The target is an Erysipelothrix sp. SAM-dependent methyltransferase, possibly a single domain of it.

Target sequence: MALSLRLESIISLIKPANLLVDIGTDHGLLLIECVNQNIISYGIGIDNKKGPLAIAQRNINNANLDDRISLLLSEGATSLTTKADTWVIAGLGGETILEIIEQSLDKAQALKQLVLAPHSKIDLVRKQLALLGFTIEEELLVEDDKFYIILSVHYDGLSKELSLRDQLLGKLPKDATYYKYIIDLINKLSDIIEKQSIPNKYYQEVLEIFNQEFYSNQQDQKGLEN

Starting minibinder: MSKEMEEILKAAEELYKKYGNELSKKILKRLEESKNDEKKFKKVAAEILGEINGEAFLNKDYRKFMQIILKNVKGLKPFKKDGKLKFKYEE

Modelled complex:
């Protein structure tokens, strides 16, 4: 089965584990692939809706993995009683991911690895994880139909306040894709600024942060006031 | 010529058509002169990225042109020279 680049990239960050829990499982595909690649021994797929779980169950049956992968109807990890090595939470908004973690914080703190792929509010996710005592060990930036960020995270109890730059850009590798992403961020921010009737000092600060990543910090940066 | 190279050339033509200035003309000329050698074309495209990044901050059409190069040329490696972001092409 051909995997999306996003799914392949999520799997690439998953460390070998005995039990992986996929919260918000989409048809069970991540779990099936992780078992088939011998990355994990067992999986639990969680969703709060019966429809997605019914599709996942059929896919698990068709893969002959009923003895390795089980499903749980739950709001996040609130009904999870099994101690896992790893959680994956992907395809959800950043605020929802943070709610799932905070509602089951003691379980999240016990994990060896937490792999997150929020589709929004990445700055809030980084900020709150650091405040909660989680450390982001690795980040991937992937371009498919849009830009996706994937975080590999663990708990160490060392609460931190991240700078605004680290909230916005984190530890993303500074390759060619990174600079494509920075240009995309500048374009979106510039569109927002153009539509505002009153200047916003926060947006100007963010734009300067992006400028320092992409353009020279030399004095020949003319026209910045626009 | 590859589809990727054609997209870059089309974008350079559109920049020159819109602005008609020395920069847009030079960009188009350099890319056109290298179009029969894919490796040379990609090296030229990488050099152009570094030369126009200041313009990309000021002008969204040049930002879009940079995105087109970054999309269509694999093997681009960013580096800093004299505090300025540059790119090189490596196979």
């Amino acid at each position: 089965m051909a995997l999306s680049l996003r799914l392949e990239s999520i799997i690439s960050l998953i460390k070998p584990a005995n039990l992986l829990v996929d919260i918000g499982t989409d048809h069970g595909l991540l779990l099936i692939e992780c078992v088939n690649q011998n990355i994990i021994s067992y999986g639990i797929g969680i969703d709060n809706k019966k429809g997605p779980l019914a599709i996942a169950q059929r896919n698990i049956n068709n893969a002959n993995l009923d003895d390795r992968i089980s499903l749980l109807l739950s709001e996040g990890a609130t009904s999870l009683t099994t101690k896992a090595d790893t959680w994956v939470i992907a395809g959800l908004g950043g605020e929802t991911i943070l709610e799932i973690i905070e509602q089951s914080l003691d379980k999240a703190q016990a994990l060896k690895q937490l792999v997150l792929a929020p589709h929004s509010k990445i700055d809030l996710v980084r900020k709150q994880l650091a405040l909660l005592g989680f450390t982001i060990e690795e980040e991937l930036l992937v371009e498919d139909d849009k830009f996706y960020i994937i975080l590999s995270v663990h708990y160490d109890g060392l609460s931190k306040e991240l700078s605004l730059r680290d909230q916005l850009l984190g530890k993303l590798p500074k390759d060619a894709t990174y600079y494509k992403y920075i240009i995309d961020l500048i374009n979106k921010l510039s569109d927002i600024i153009e539509k505002q009737s009153i200047p916003n000092k926060y947006y100007q600060e963010v734009l300067e942060i992006f400028n320092q990543e992409f353009y020279s910090n030399q004095q020949d940066q003319k026209g910045l006031e626009n | 010529m590859s589809k990727e190279m054609e997209e870059i050339l089309k974008a350079a033509e559109e920049l020159y058509k819109k602005y008609g200035n020395e920069l847009s003309k030079k960009i188009l000329k350099r890319l056109e002169e290298s179009k029969n050698d894919e490796k040379k074309f990609k090296k030229v495209a990488a050099e152009i990225l570094g030369e126009i990044n200041g313009e990309a901050f000021l002008n969204k059409d040049y930002r879009k042109f940079m995105q087109i190069i970054l999309k269509n040329v694999k093997g681009l490696k960013p580096f800093k020279k004299d505090g300025k972001l540059k790119f090189k092409y490596e196979e």

All structures and binding effects described here are computed, not measured.

## Design 1

Q: What do the binder edits Ala56→Trp, Met66→Trp, Asp82→Tyr and Leu85→Tyr do to the starting design?

A: Computed binding goes down sharply, and no reliable pose emerges. Met66 in helix 5 and Leu85 in strand 2 originally flank the target's Phe214, also touching its Ile183 and Tyr179, respectively. Bulky rings may crowd this hydrophobic patch, though no edit is tested alone.

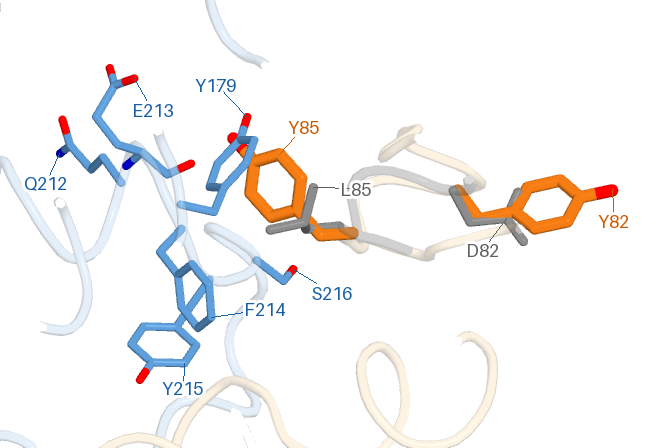
Leu85→Tyr and Asp82→Tyr overlaid on the earlier pose near target Tyr179 and Phe214, with old side chains gray, new ones orange and target residues blue. These views use one predicted model apiece and draw its polar contacts as dashes; the text counts only contacts that most of the models share.

## Design 2

Q: How do Arg63→Met, Gln67→Phe and Phe87→Gln fare?

A: They are predicted to weaken binding greatly, leaving the pose uncertain. In the incumbent, still the starting design, Arg63 and Gln67 of helix 5 hydrogen-bond to target Asn187, while Phe87 rests against target Tyr179. The edits remove both polar side chains and that aromatic contact.

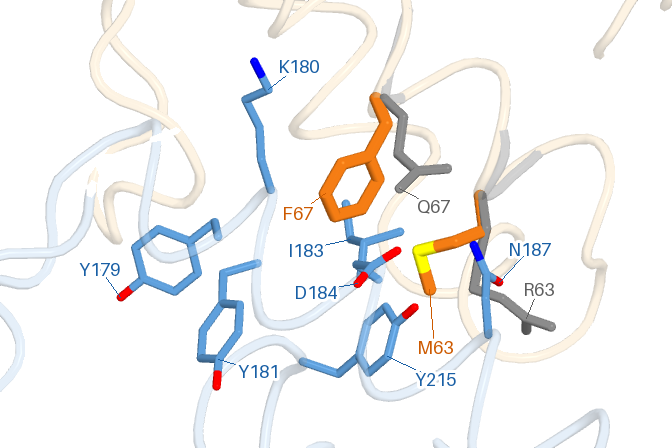
Gln67→Phe and Arg63→Met overlaid on the earlier pose, near target Ile183 and Asn187.

## Design 3

Q: What follows from Ala56→Arg, Arg63→Lys and Phe87→Ile?

A: Computed binding falls steeply, with no dependable pose. Arg63 normally lies along target Ile183 and Ile186 while bonding to Asn187. Lysine keeps the charge but lacks the flat guanidinium group, which may matter, although the other edits could be responsible.

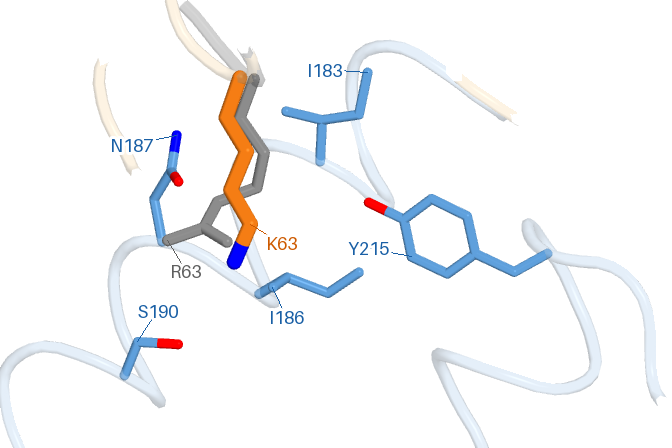
Arg63→Lys overlaid on the earlier pose, near target Ile186 and Asn187.

## Design 4

Q: What about Asn53→His, Ala56→Arg and Met66→Lys?

A: A large weakening is predicted, and the binder cannot be placed confidently. Loop residue Asn53 had touched target Phe214 and Tyr215, and Ala56 had grazed Tyr215. Lys66 would bring a charge between target Ile183 and Phe214, a plausible cost.

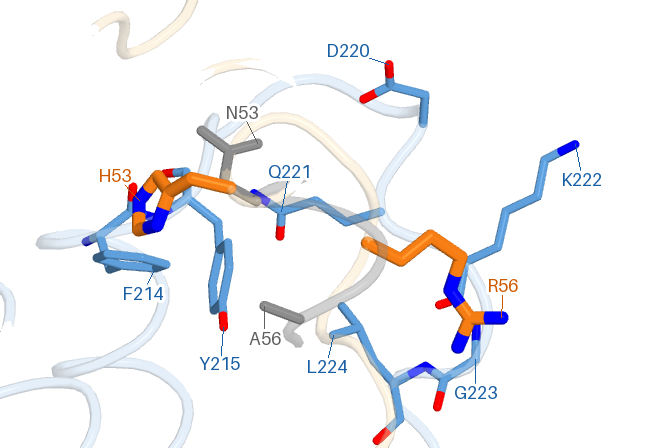
Asn53→His and Ala56→Arg overlaid on the earlier pose, near target Phe214 and Tyr215.

## Design 5

Q: How does binding respond to Phe57→Val, Leu70→Phe and Leu85→Phe?

A: Computed binding goes far down, and the pose is unresolved. The incumbent's Phe57, in helix 4, lies against target Asn211 and Tyr215, which valine may be too short to cover. The new rings may also fit poorly where the leucines met target Lys180, Tyr179 and Phe214.

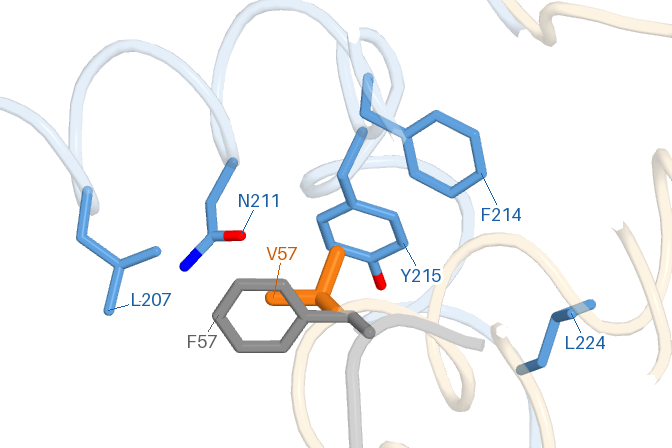
Phe57→Val near target Asn211, Phe214 and Tyr215.

## Design 6

Q: What comes of Tyr16→Glu, Leu49→Ile, Gly54→Tyr and Lys80→Glu?

A: They are predicted to strengthen binding, making this the incumbent. Gly54 in helix 4 only brushed target Tyr215, whereas Tyr54 packs against target Gln218. The binder shifts, its Gly83 backbone bonding to target Asn217 and its Asn53 leaving Phe214. The added ring may help, but the other edits, though lacking steady contacts, could contribute.

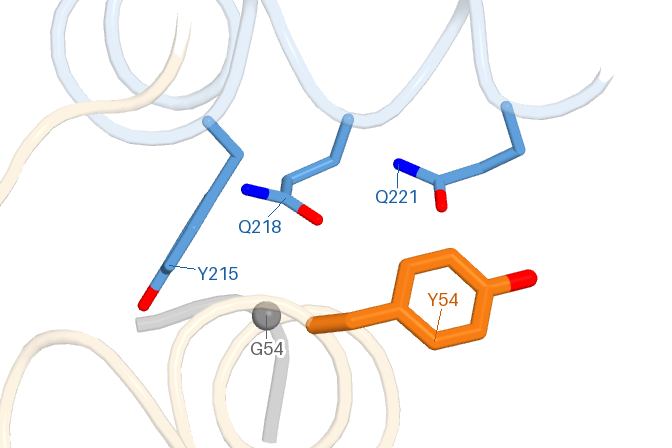
Gly54→Tyr near target Tyr215 and Gln218.

## Design 7

Q: Where do Asn53→Val and Arg63→His lead?

A: Computed binding drops heavily, without a trustworthy pose. Asn53 had met target Tyr215 and Gln218. Histidine may lack the reach that lets Arg63 span target Ile183, Ile186 and Asn187.

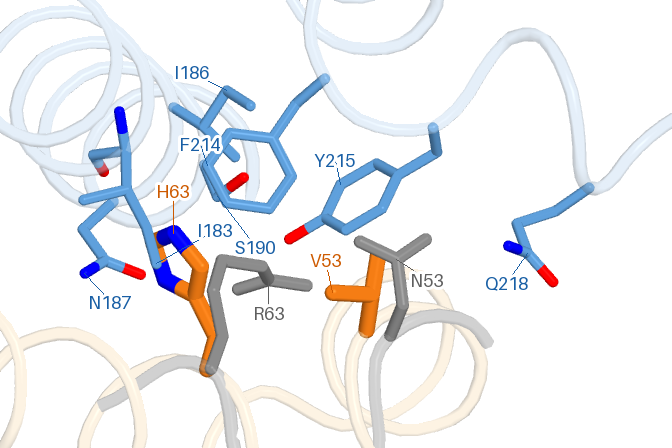
Arg63→His and Asn53→Val overlaid on the earlier pose, near target Asn187 and Tyr215.

## Design 8

Q: What is the effect of Asn53→Pro, Leu58→Ile and Asn72→Asp?

A: Computed binding goes up greatly, and this becomes the incumbent. Pro53 only skims target Tyr215, and positions 58 and 72 make no steady contact, but the binder resettles. Its Ile52 backbone bonds to Tyr215, Tyr54 moves from target Gln218 onto Tyr215, and Phe57 trades target Asn211 for Ile186. Proline may stiffen the loop into a favorable shape, though its share is not isolated.

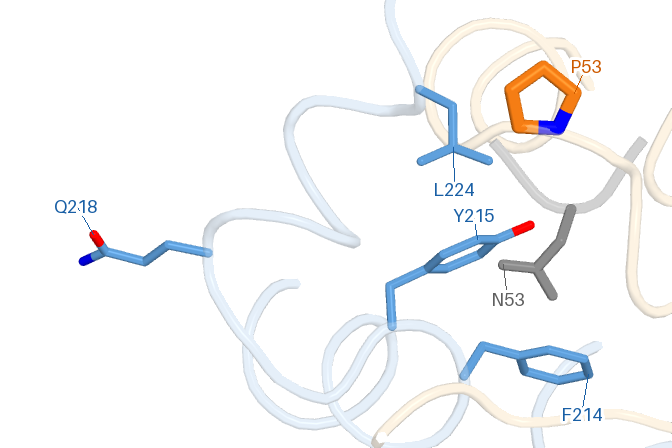
Asn53→Pro near target Tyr215 and Gln218.

## Design 9

Q: How do Ile52→Leu, Phe57→Trp and Lys84→His compare with the incumbent?

A: They are predicted to weaken binding substantially. Leu52 retains the backbone bond to target Tyr215, Trp57 keeps phenylalanine's packing and adds a hydrogen bond to target Asn211, and His84 reaches target Gln219. Binder Arg63 slips off Ile183, but the contacts do not readily explain so large a loss.

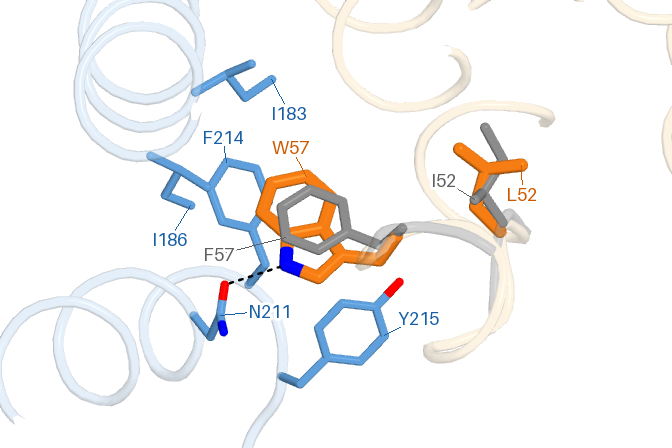
Phe57→Trp and Ile52→Leu near target Asn211, Phe214 and Tyr215.

## Design 10

Q: What happens with Tyr54→Gln, Gln67→Arg and Gly83→Leu?

A: Computed binding declines sharply, and no pose is convincing. The incumbent's Tyr54 packs against target Tyr215 and hydrogen-bonds to Asn211, a double role glutamine may not fill. Arg67 would add positive charge near target Lys180, and Leu83 could restrict a flexible binder loop.

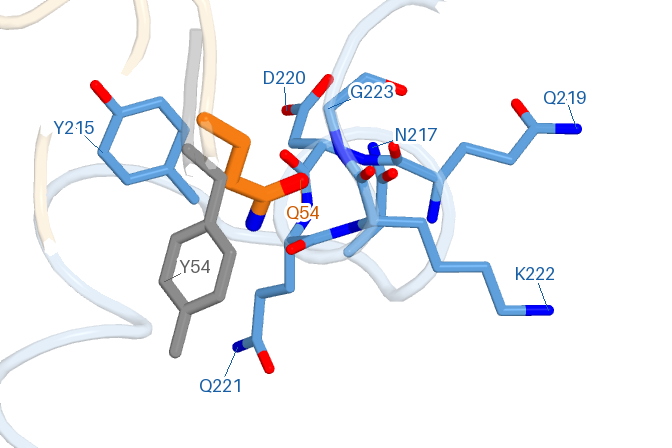
Tyr54→Gln overlaid on the earlier pose, near target Tyr215.

## Design 11

Q: What results from Arg63→Lys with Lys84→Thr?

A: Predicted binding is much weaker. In a shifted pose, Lys63 still touches target Ile186 but loses Ile183 and the hydrogen bond to Asn187. Position 84 has no steady contact before or after, so losing arginine is the likelier cause: charge alone seems insufficient.

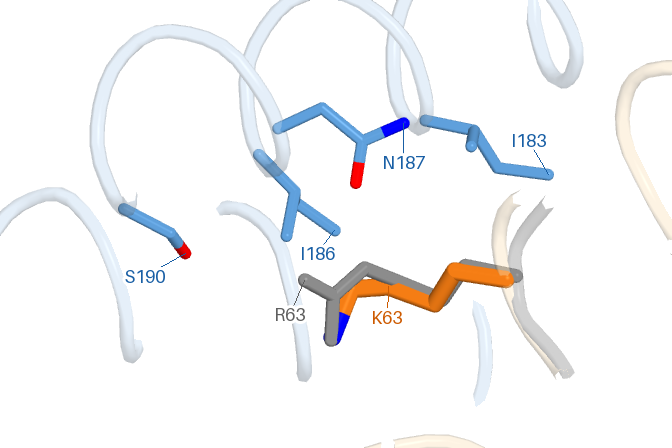
Arg63→Lys near target Ile183, Ile186 and Asn187.

## Design 12

Q: And Arg63→Ser with Leu70→Ile?

A: Computed binding goes down a long way. Ser63 keeps a hydrogen bond to target Asn187 but reaches neither Ile183 nor Ile186, while Ile70 still meets target Lys180. As the binder shifts, its Met66 also leaves Ile183, despite new contacts elsewhere. Position 63 appears to need packing as well as hydrogen bonding.

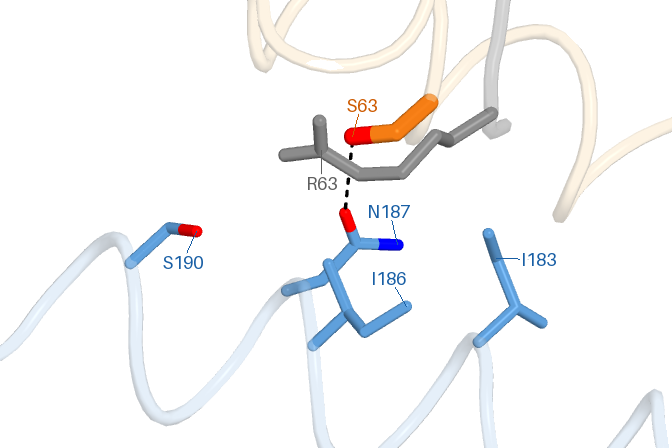
Arg63→Ser near target Ile183, Ile186 and Asn187.

## Design 13

Q: What do Glu55→Asp and Gln67→Leu bring?

A: Computed binding goes up, and both edits pass into the new incumbent. Leu67 gives up glutamine's hydrogen bond to target Asn187, keeps Ile183 and adds Lys180, probably along its nonpolar stem. Asp55 loses glutamate's faint contacts with target Lys222 and Leu224. Leucine's fit is the likelier benefit, though the edits are not separated.

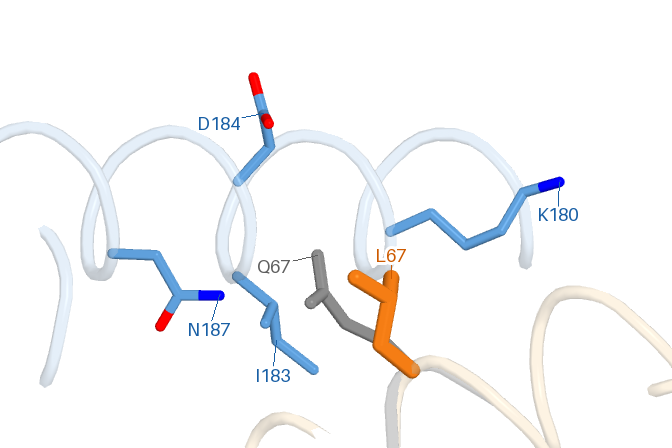
Gln67→Leu near target Lys180, Ile183 and Asn187.

## Design 14

Q: How does the incumbent take Leu70→Ser, Leu76→Val and Leu85→Glu?

A: Binding is predicted to weaken severely, with no reliable placement. Leu70 had covered target Lys180, and Leu76 had grazed target Ala176. Serine offers little packing surface, and Glu85 would press a charge against target Tyr179 and Phe214, probably an unfavorable setting.

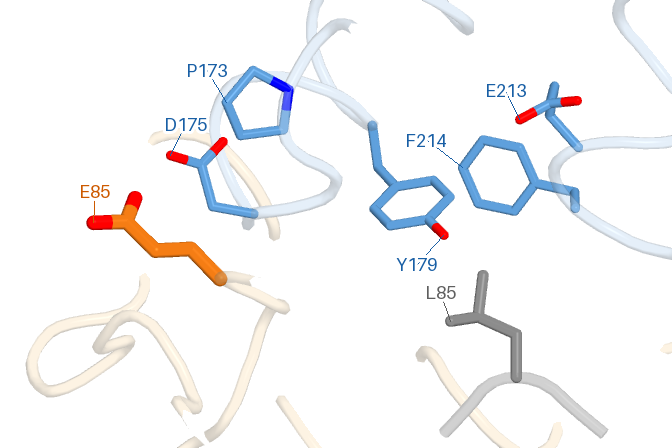
Leu85→Glu overlaid on the earlier pose, near target Tyr179 and Phe214.

## Design 15

Q: What do Phe57→Ser, Lys60→Arg, Leu67→Glu and Pro78→Ala yield?

A: Computed binding plunges, and the pose becomes uncertain. Phe57 had nestled against target Ile186, Phe214 and Tyr215, Leu67 against Lys180 and Ile183, and Pro78 against Asp175 and Tyr179. Stripping nonpolar surface from all these sites probably matters more than changing Lys60, which scarcely reached target Glu194.

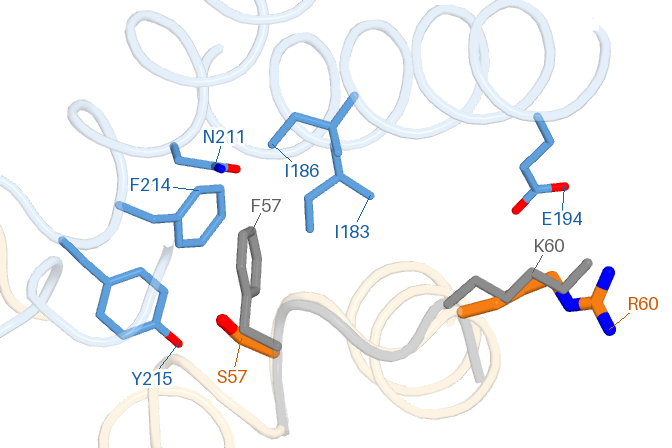
Phe57→Ser and Lys60→Arg overlaid on the earlier pose, near target Ile186, Glu194 and Phe214.

## Design 16

Q: What is the outcome of Tyr54→Ala, Phe57→Asn and Lys84→Glu?

A: They are predicted to weaken binding greatly. Ala54 still touches target Tyr215 but loses Asn211, Asn57 merely brushes target Leu207, and Glu84 drops a faint contact with target Asp220. The binder shifts and its Ile52 backbone bond to Tyr215 disappears, suggesting that the lost rings help seat this region.

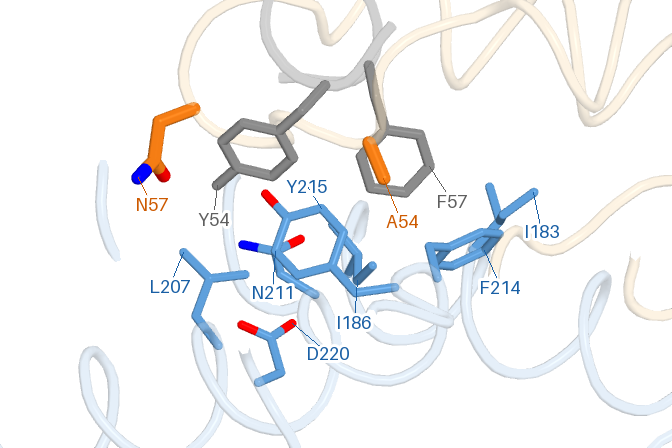
Tyr54→Ala and Phe57→Asn near target Asn211, Phe214 and Tyr215.

## What the predictions favor

Design 13 is the overall best, carrying the edits of designs 6, 8 and 13. Its modelled interface is confident, and its predicted binding is far stronger than the start's.

Final minibinder: MSKEMEEILKAAEELEKKYGNELSKKILKRLEESKNDEKKFKKVAAEIIGEIPYDAFINKDYRKFMLIILKDVKGLKPFEKDGKLKFKYEE

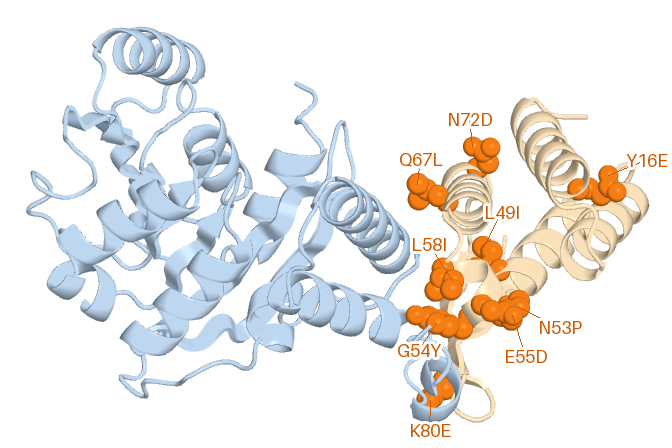
The final complex, with the target pale blue, the binder pale orange and side chains that differ from the start as orange spheres.

The predictions favor close nonpolar coverage of the target's Tyr179, Lys180, Ile183, Ile186, Phe214 and Tyr215. On the binder, that means phenylalanine at 57, flexible methionine at 66, leucines at 67, 70 and 85, and Pro78 and Phe87 against target Tyr179.

The favored polar side chains also pack: binder Arg63 lies on target Ile186 while bonding to Asn187, and binder Tyr54 lies on target Tyr215 while bonding to Asn211. Pro53 accompanies a loop arrangement that lets the binder's Ile52 backbone bond to Tyr215.

The predictions argue against replacing Arg63, even with lysine, against shrinking or enlarging Phe57, and against charges or larger rings at binder positions 66, 67 and 85. Because the edits come in groups, each preference remains an inference.